# Design review: a minibinder for a bacterial Rieske domain-containing protein

Target sequence: MKSTDQLKNEHEGIKIVFRVLRKMCESLQSNQTIDTGHFEGILEFFEIFVDKCHHGKEEDLLFPAMEQAGIPRQGPIEAMLSEHTTGRGHIKAIRRKFARFQSGDTAVSGALADECEQYILLMLDHIYKENNILYPMGEARFSRETDEKLYQDFDTLETERIGTGKHEAFHQMIDELTQIYLD

Starting binder, 73 residues: MVDEEEKQFYIDKMVGALFEAVSYLRSDDKLVKMLVEILIKMDKVEDEEEFKELYEEFMRLFEEFIKEIKKLR

Structure prediction before any mutation:
Amino acid sequence: MKSTDQLKNEHEGIKIVFRVLRKMCESLQSNQTIDTGHFEGILEFFEIFVDKCHHGKEEDLLFPAMEQAGIPRQGPIEAMLSEHTTGRGHIKAIRRKFARFQSGDTAVSGALADECEQYILLMLDHIYKENNILYPMGEARFSRETDEKLYQDFDTLETERIGTGKHEAFHQMIDELTQIYLD
Amino acid sequence: MVDEEEKQFYIDKMVGALFEAVSYLRSDDKLVKMLVEILIKMDKVEDEEEFKELYEEFMRLFEEFIKEIKKLR
Repeated sequence: MKSTDQLKNEHEGIKIVFRVLRKMCESLQSNQTIDTGHFEGILEFFEIFVDKCHHGKEEDLLFPAMEQAGIPRQGPIEAMLSEHTTGRGHIKAIRRKFARFQSGDTAVSGALADECEQYILLMLDHIYKENNILYPMGEARFSRETDEKLYQDFDTLETERIGTGKHEAFHQMIDELTQIYLD
Repeated sequence: MVDEEEKQFYIDKMVGALFEAVSYLRSDDKLVKMLVEILIKMDKVEDEEEFKELYEEFMRLFEEFIKEIKKLR
């Protein structure tokens, strides 16, 4: 469906950023330098693209539509919402540890890398459950009209939460970081 | 006819078990897809005997999935 295909495509971009972040975490764990500009860009991506936009589409639009279609909130949906909250906590902890790192506290490097790895592991498991279990259950209940409305409302939410031009900037960042760290 | 509240109770338990299992192993997408297709059928079925047959099929495949997890640990 158009709605869930958009979200799955976003998951692929998120996974690429995780691969980049793991390379930077290897450097942190080996007491090597990292590009703090690139790290800041990744953290902004987690705060805006992942949390405000992608999870916002799910929390405010997709999951309510699944509940209306008869998928109980008190089961798989609540599990995913709980993981969103846990992931949001990891993003905040990463931001705090990164600020200490930038202020010269290099002793935090290991803890920063560990926090990033915990976030990545949570999110990879989370994405798998959405792609392979929850989204198929929702798709089996959605009408074509529900899918079309979700797709349109995702566009509106994206404009409101990211702002004009920011989505393209994140795609450009992913391409640049891929060339630097993964090619 | 299957009671809707009882049906949802079983489906929620089975989804929860599947969520937990895939956290240990997520390399067998075909088996996970088959289990989810059974859950979707169970959600739509009204006949009590058909629901029971689907539940038993799910449990057989799920046990196979759990055995594969144990082999990889």

The target is a bacterial Rieske (2Fe-2S) domain-containing protein, or possibly one domain of it. The site comprises a loop from Gly70 to Gly75 and helical surfaces spanning Pro76 to Met80 and Asp125 to Arg141. The binder meets it with helices 1 and 2.

Every structure and outcome here is computed, and none is measured. Each design is compared with its parent, the best design up to that point.

## V22R

Binder Val22, in helix 1, lies against target Tyr128, Lys129 and Ile133. All told, V22R is predicted to bind much more weakly. Arginine keeps those neighbors, but binder Ser23 shifts its hydrogen bond from target Asp125 to Lys129. A long cation probably fits poorly in this largely nonpolar spot beside a lysine.

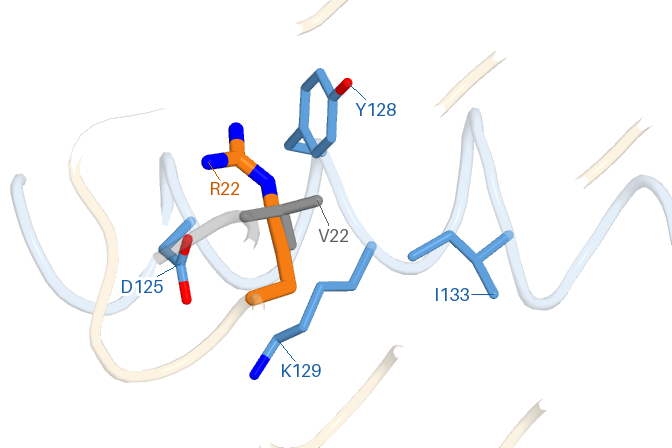
V22R with target Asp125, Tyr128, Lys129 and Ile133; close-ups show the old side chain gray, the new one orange and target residues blue. The close-ups each come from a single predicted structure, whose polar contacts are dashed; the text goes by what most predictions agree on, which may be fewer bonds.

## D3S

Binder Asp3, in the N-terminal loop, makes no lasting contact with the target. The predicted affinity of D3S matches the parent's. Serine also stays clear, so this charge appears dispensable.

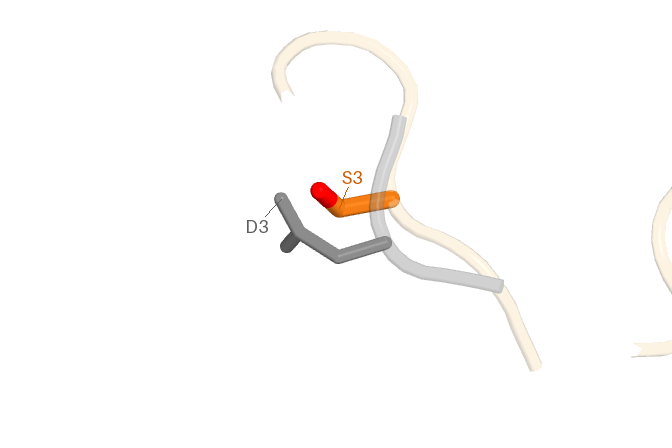
D3S, with no target residue close enough to draw.

## D43L

Binder Asp43, in helix 2, forms a salt bridge with target Arg141. D43L seems to help modelled binding and becomes the parent. Leucine rests against target Ile71, Met137 and Arg141, while binder Ile11, Ile40 and Lys44 gain contacts. Covering this nonpolar patch is probably worth more than a salt bridge that competes with water.

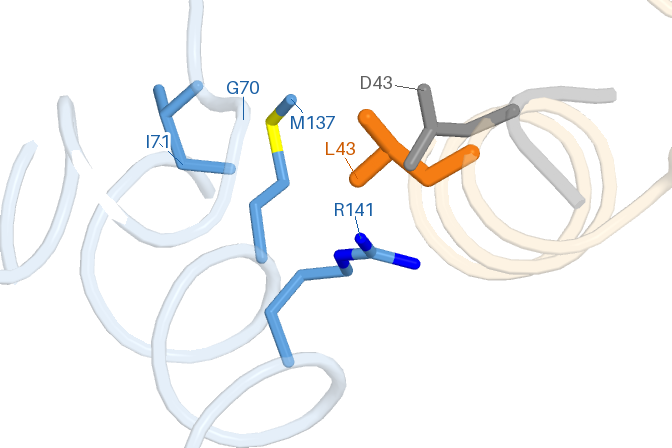
D43L with target Gly70, Ile71, Met137 and Arg141.

## D12G

Binder Asp12, in helix 1, touches target Pro72 and hydrogen-bonds to the Gly75 backbone. All told, D12G is predicted to bind more strongly, and it is carried forward. Glycine only grazes target Pro72, Gln74, Gly75 and Pro76, but binder Ser27 gains a hydrogen bond to target Tyr128, and binder Leu39 reaches target Met137. Removing the side chain may let the helix settle against the loop.

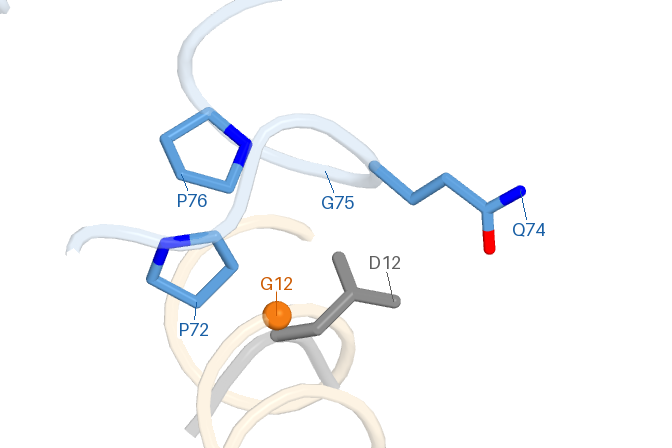
D12G with target Pro72, Gln74, Gly75 and Pro76.

## G12L, F19L and V32M

Binder Gly12 skims the target loop, Phe19 in helix 1 covers target Pro76, Ala79, Met80, Lys129 and Ile133, and Val32 in helix 2 touches Ile133. The triple mutant's computed affinity is far below the parent's. Leu12 meets Pro72, Leu19 keeps only Pro76 and Lys129, and Met32 adds Tyr128. Binder Ser23 and Ser27 lose their hydrogen bonds. Crowding at the loop could be displacing helix 1, but this design cannot separate the mutations.

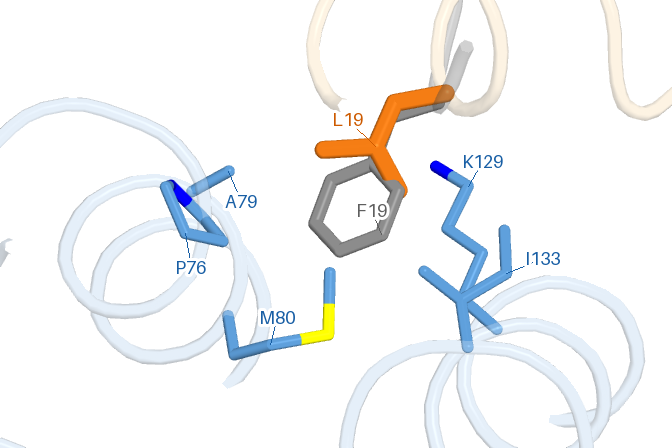
F19L with target Pro76, Ala79, Met80, Lys129 and Ile133.

## Q8L, K44E and F62L

Binder Gln8, in helix 1, hydrogen-bonds to the target's Gly70 backbone and touches Pro72. Binder Lys44, in helix 2, contacts target Ala140, while Phe62 in helix 3 is off the interface. Together the mutations look neutral for predicted binding. Leu8 keeps Pro72 without the hydrogen bond, Glu44 brushes target Arg141, and Leu62 stays away. Their effects may be small or may cancel.

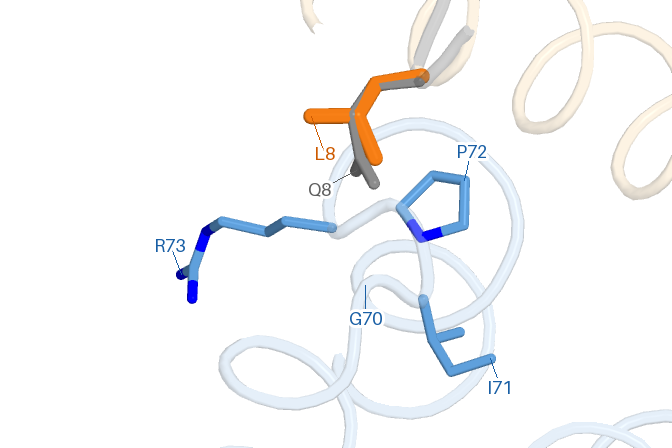
Q8L with target Gly70, Ile71, Pro72 and Arg73.

## I11V

Binder Ile11, in helix 1, leans on target Pro72. All told, I11V is expected to bind about as well as the parent. Valine still reaches the proline, which may be all this position needs. Binder Leu43 trades its packing for a backbone hydrogen bond to target Arg141, at no evident net cost.

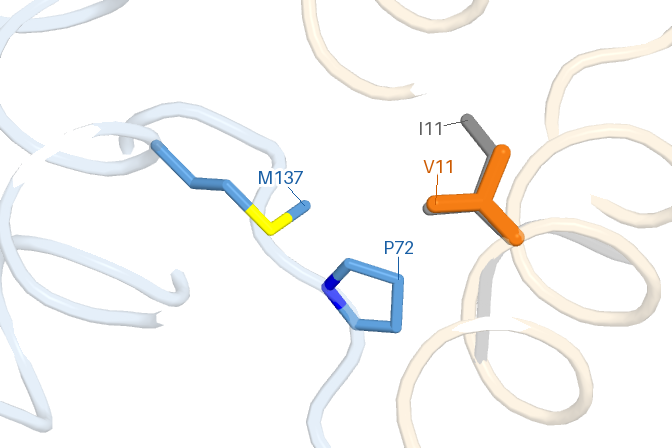
I11V with target Pro72 and Met137.

## V45T

Binder Val45 sits in a loop after helix 2, off the interface. Computed affinity is essentially unchanged by V45T. Threonine is similar in shape and likewise finds no target partner.

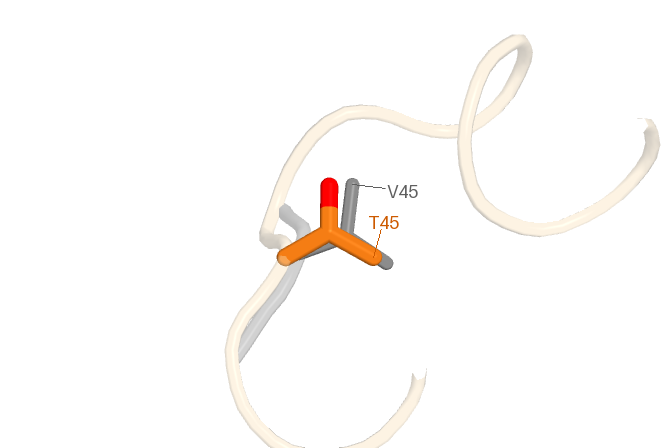
V45T, with no target residue near enough to show.

## E4L

Binder Glu4, early in helix 1, has no persistent target contact. E4L seems neutral for modelled binding. Leucine does not engage the target either. Binder Ser27 loses its hydrogen bond to target Tyr128, suggesting that this bond matters little.

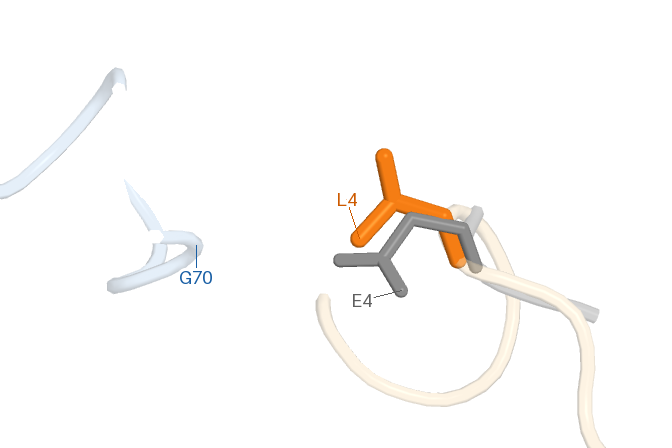
E4L with target Gly70.

## G12N

Binder Gly12 lightly contacts the target loop from Pro72 to Pro76. All told, G12N is predicted to bind more weakly. Asparagine presses on Pro72, and binder Gln8, Ser23 and Ser27 lose their hydrogen bonds, although binder Arg26 gains a salt bridge to target Asp125. Since neutral asparagine and charged aspartate both trail glycine, bulk is the likelier problem.

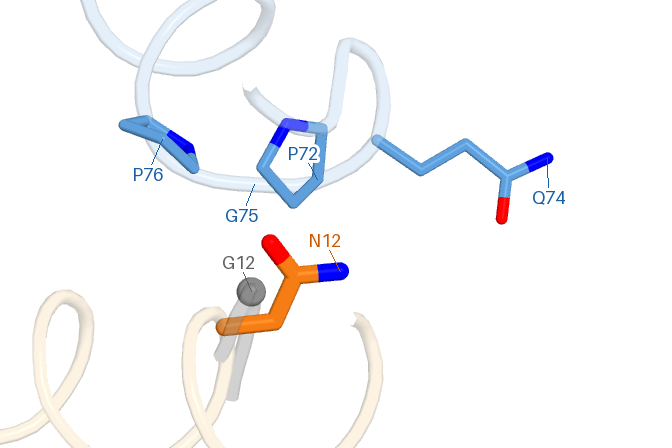
G12N with target Pro72, Gln74, Gly75 and Pro76.

## V32I

Binder Val32 contacts target Ile133 from helix 2. The predicted affinity of V32I is level with the parent's. Isoleucine also reaches target Tyr128, while binder Ser27 loses its hydrogen bond to that residue. There appears to be room for another carbon, but little reward.

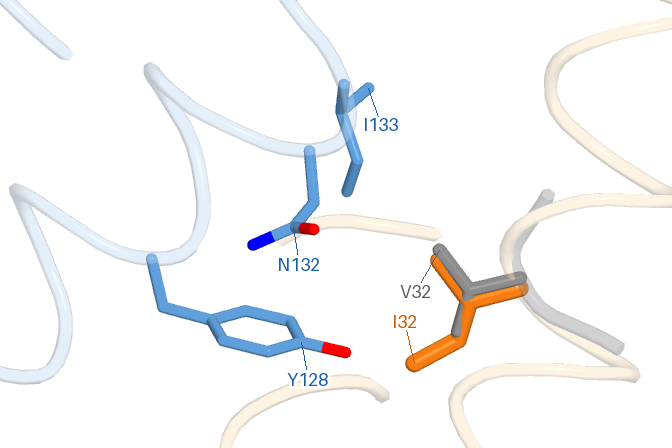
V32I with target Tyr128, Asn132 and Ile133.

## I40V

Binder Ile40, in helix 2, lies across target Pro136, Met137 and Ala140. I40V looks neutral for computed binding. Valine retains only Ala140, and binder Leu39 loses target Met137. The contacts do not explain why this costs so little.

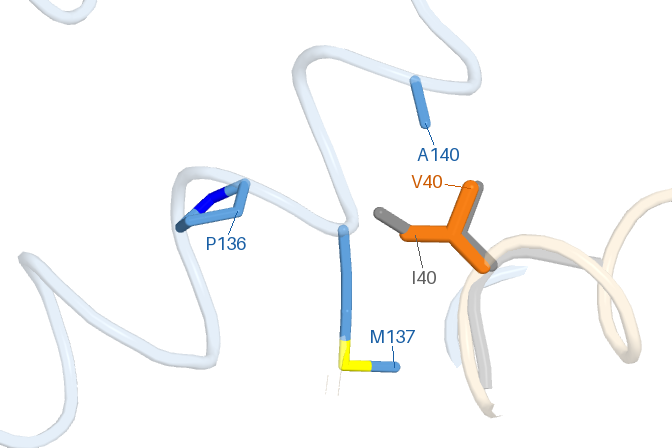
I40V with target Pro136, Met137 and Ala140.

## L18F

Binder Leu18, in helix 1, rests on target Ile133. All told, L18F is predicted to bind no differently. The ring touches the same isoleucine and finds no new partner, while binder Gln8 loses its hydrogen bond to target Gly70. Either hydrophobic side chain seems sufficient.

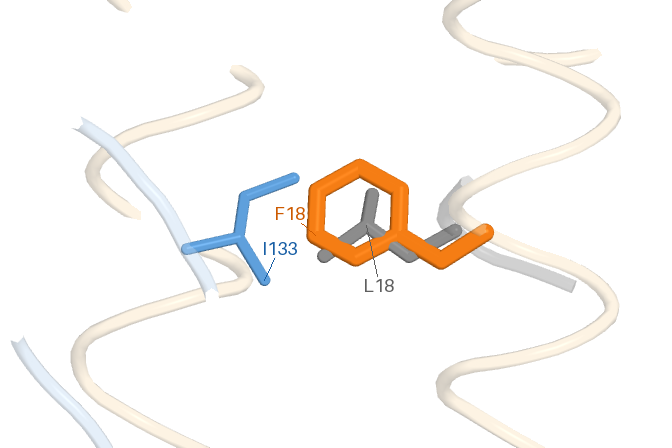
L18F with target Ile133.

## F19M

Binder Phe19 spans target Pro76, Ala79, Met80, Lys129 and Ile133. Modelled affinity stays about the same with F19M. Methionine gives up only Ala79, so a flexible nonpolar chain can apparently replace the ring.

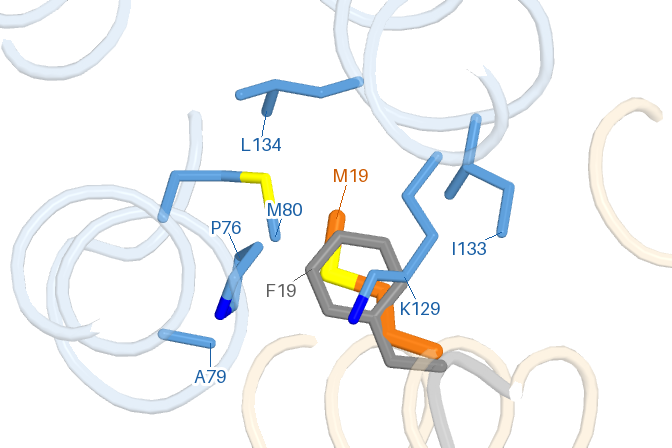
F19M with target Pro76, Ala79, Met80, Lys129, Ile133 and Leu134.

## F19L

Binder Phe19, over the same patch, now changes to leucine with no accompanying mutation. F19L seems neutral for predicted binding. Leucine keeps target Pro76, Met80, Lys129 and Ile133. This mutation alone therefore does not account for the large drop it shared with G12L and V32M.

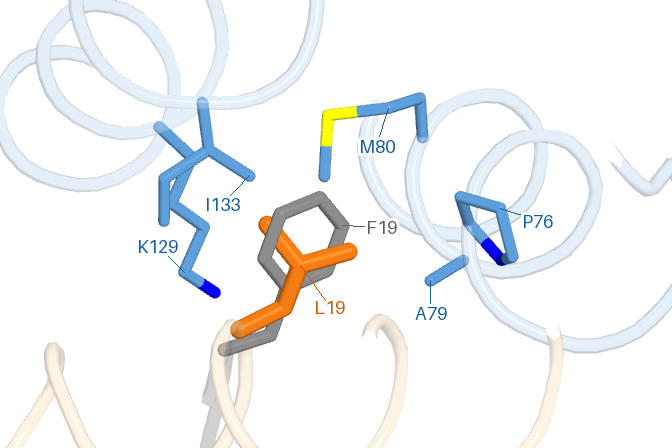
F19L with target Pro76, Ala79, Met80, Lys129 and Ile133.

## V15T, L25G and K44E

Binder Val15, in helix 1, touches target Pro76 and Met137. Binder Leu25 lies in a loop off the interface, and Lys44 contacts target Ala140. All told, this design is predicted to bind more strongly, and it becomes the parent. Thr15 keeps valine's partners, Gly25 makes no contact, and Glu44 grazes Ala140 and Arg141. Binder Arg26 regains target Tyr128 as Ser27 loses it.

Glycine may ease the turn, and glutamate may suit the nearby arginine. However, K44E also appeared in a neutral combination, and none of these mutations is isolated.

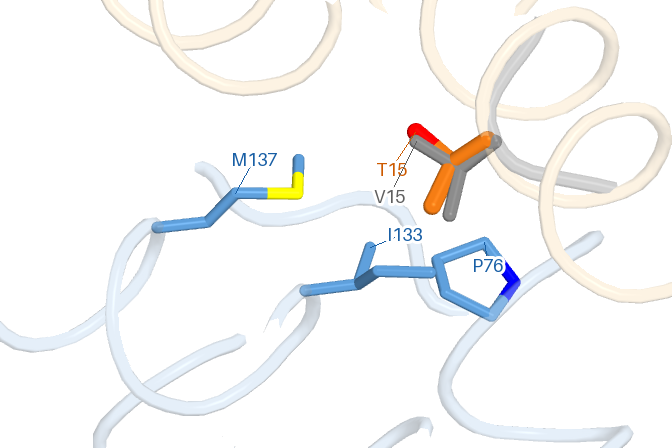
V15T with target Pro76, Ile133 and Met137.

## G12N, V36I and I40V

Binder Gly12 skims the target loop. In helix 2, Val36 touches target Ile133, and Ile40 touches Met137 and Ala140. The triple mutant's computed affinity is far lower than the parent's. Asn12 meets Pro72 and hydrogen-bonds to the Gly75 backbone, Ile36 keeps Ile133, and Val40 keeps only Ala140. Binder Val32 and Leu43 lose target Ile133 and Ile71, respectively.

On the previous parent, G12N alone was unfavorable and I40V neutral, so Asn12 probably contributes. The further drop could come from V36I or from the combination.

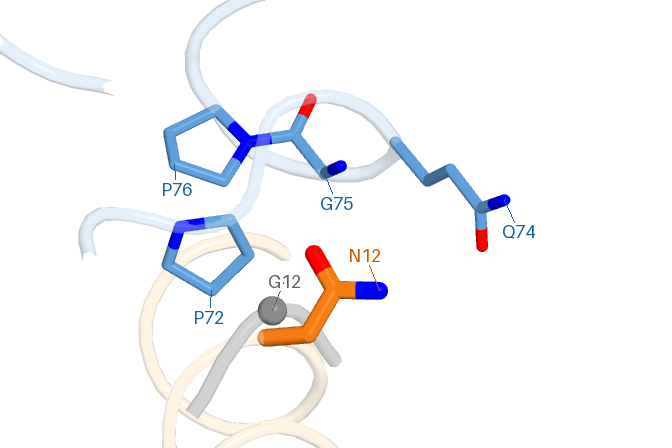
G12N with target Pro72, Gln74, Gly75 and Pro76.

## The final design

The best design carries D12G, V15T, L25G, D43L and K44E. It is predicted to bind far more strongly than the start, with a confidently modelled interface.

Final sequence: MVDEEEKQFYIGKMTGALFEAVSYGRSDDKLVKMLVEILIKMLEVEDEEEFKELYEEFMRLFEEFIKEIKKLR

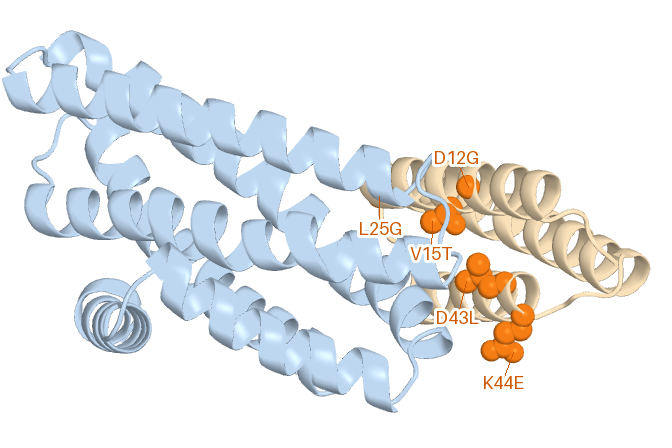
The final complex, with the target pale blue, the binder pale orange and side chains that differ from the start as orange spheres.

## What the target wants

The predictions favor a mostly nonpolar face around target Ile133, supplied by binder Leu18, Phe19, Val22, Val32 and Val36. Position 18 accepts leucine or phenylalanine, position 19 phenylalanine, methionine or leucine, and position 32 valine or isoleucine. Around target Met137, the contacts come from binder Thr15, Leu39, Ile40 and Leu43, with leucine favored over aspartate at 43.

Against the target's Pro72 loop, the predictions favor glycine at binder position 12, with isoleucine or valine at 11. Binder Gln8, Ser23 and Asp29 provide hydrogen bonds at the rim, though Gln8's appears expendable.

The changes to avoid are arginine at position 22 and added bulk at 12. Leucine at 43 and glycine at 12 each remove a polar interaction yet improve predicted binding, so close nonpolar fit appears to matter more here than an individual salt bridge or hydrogen bond.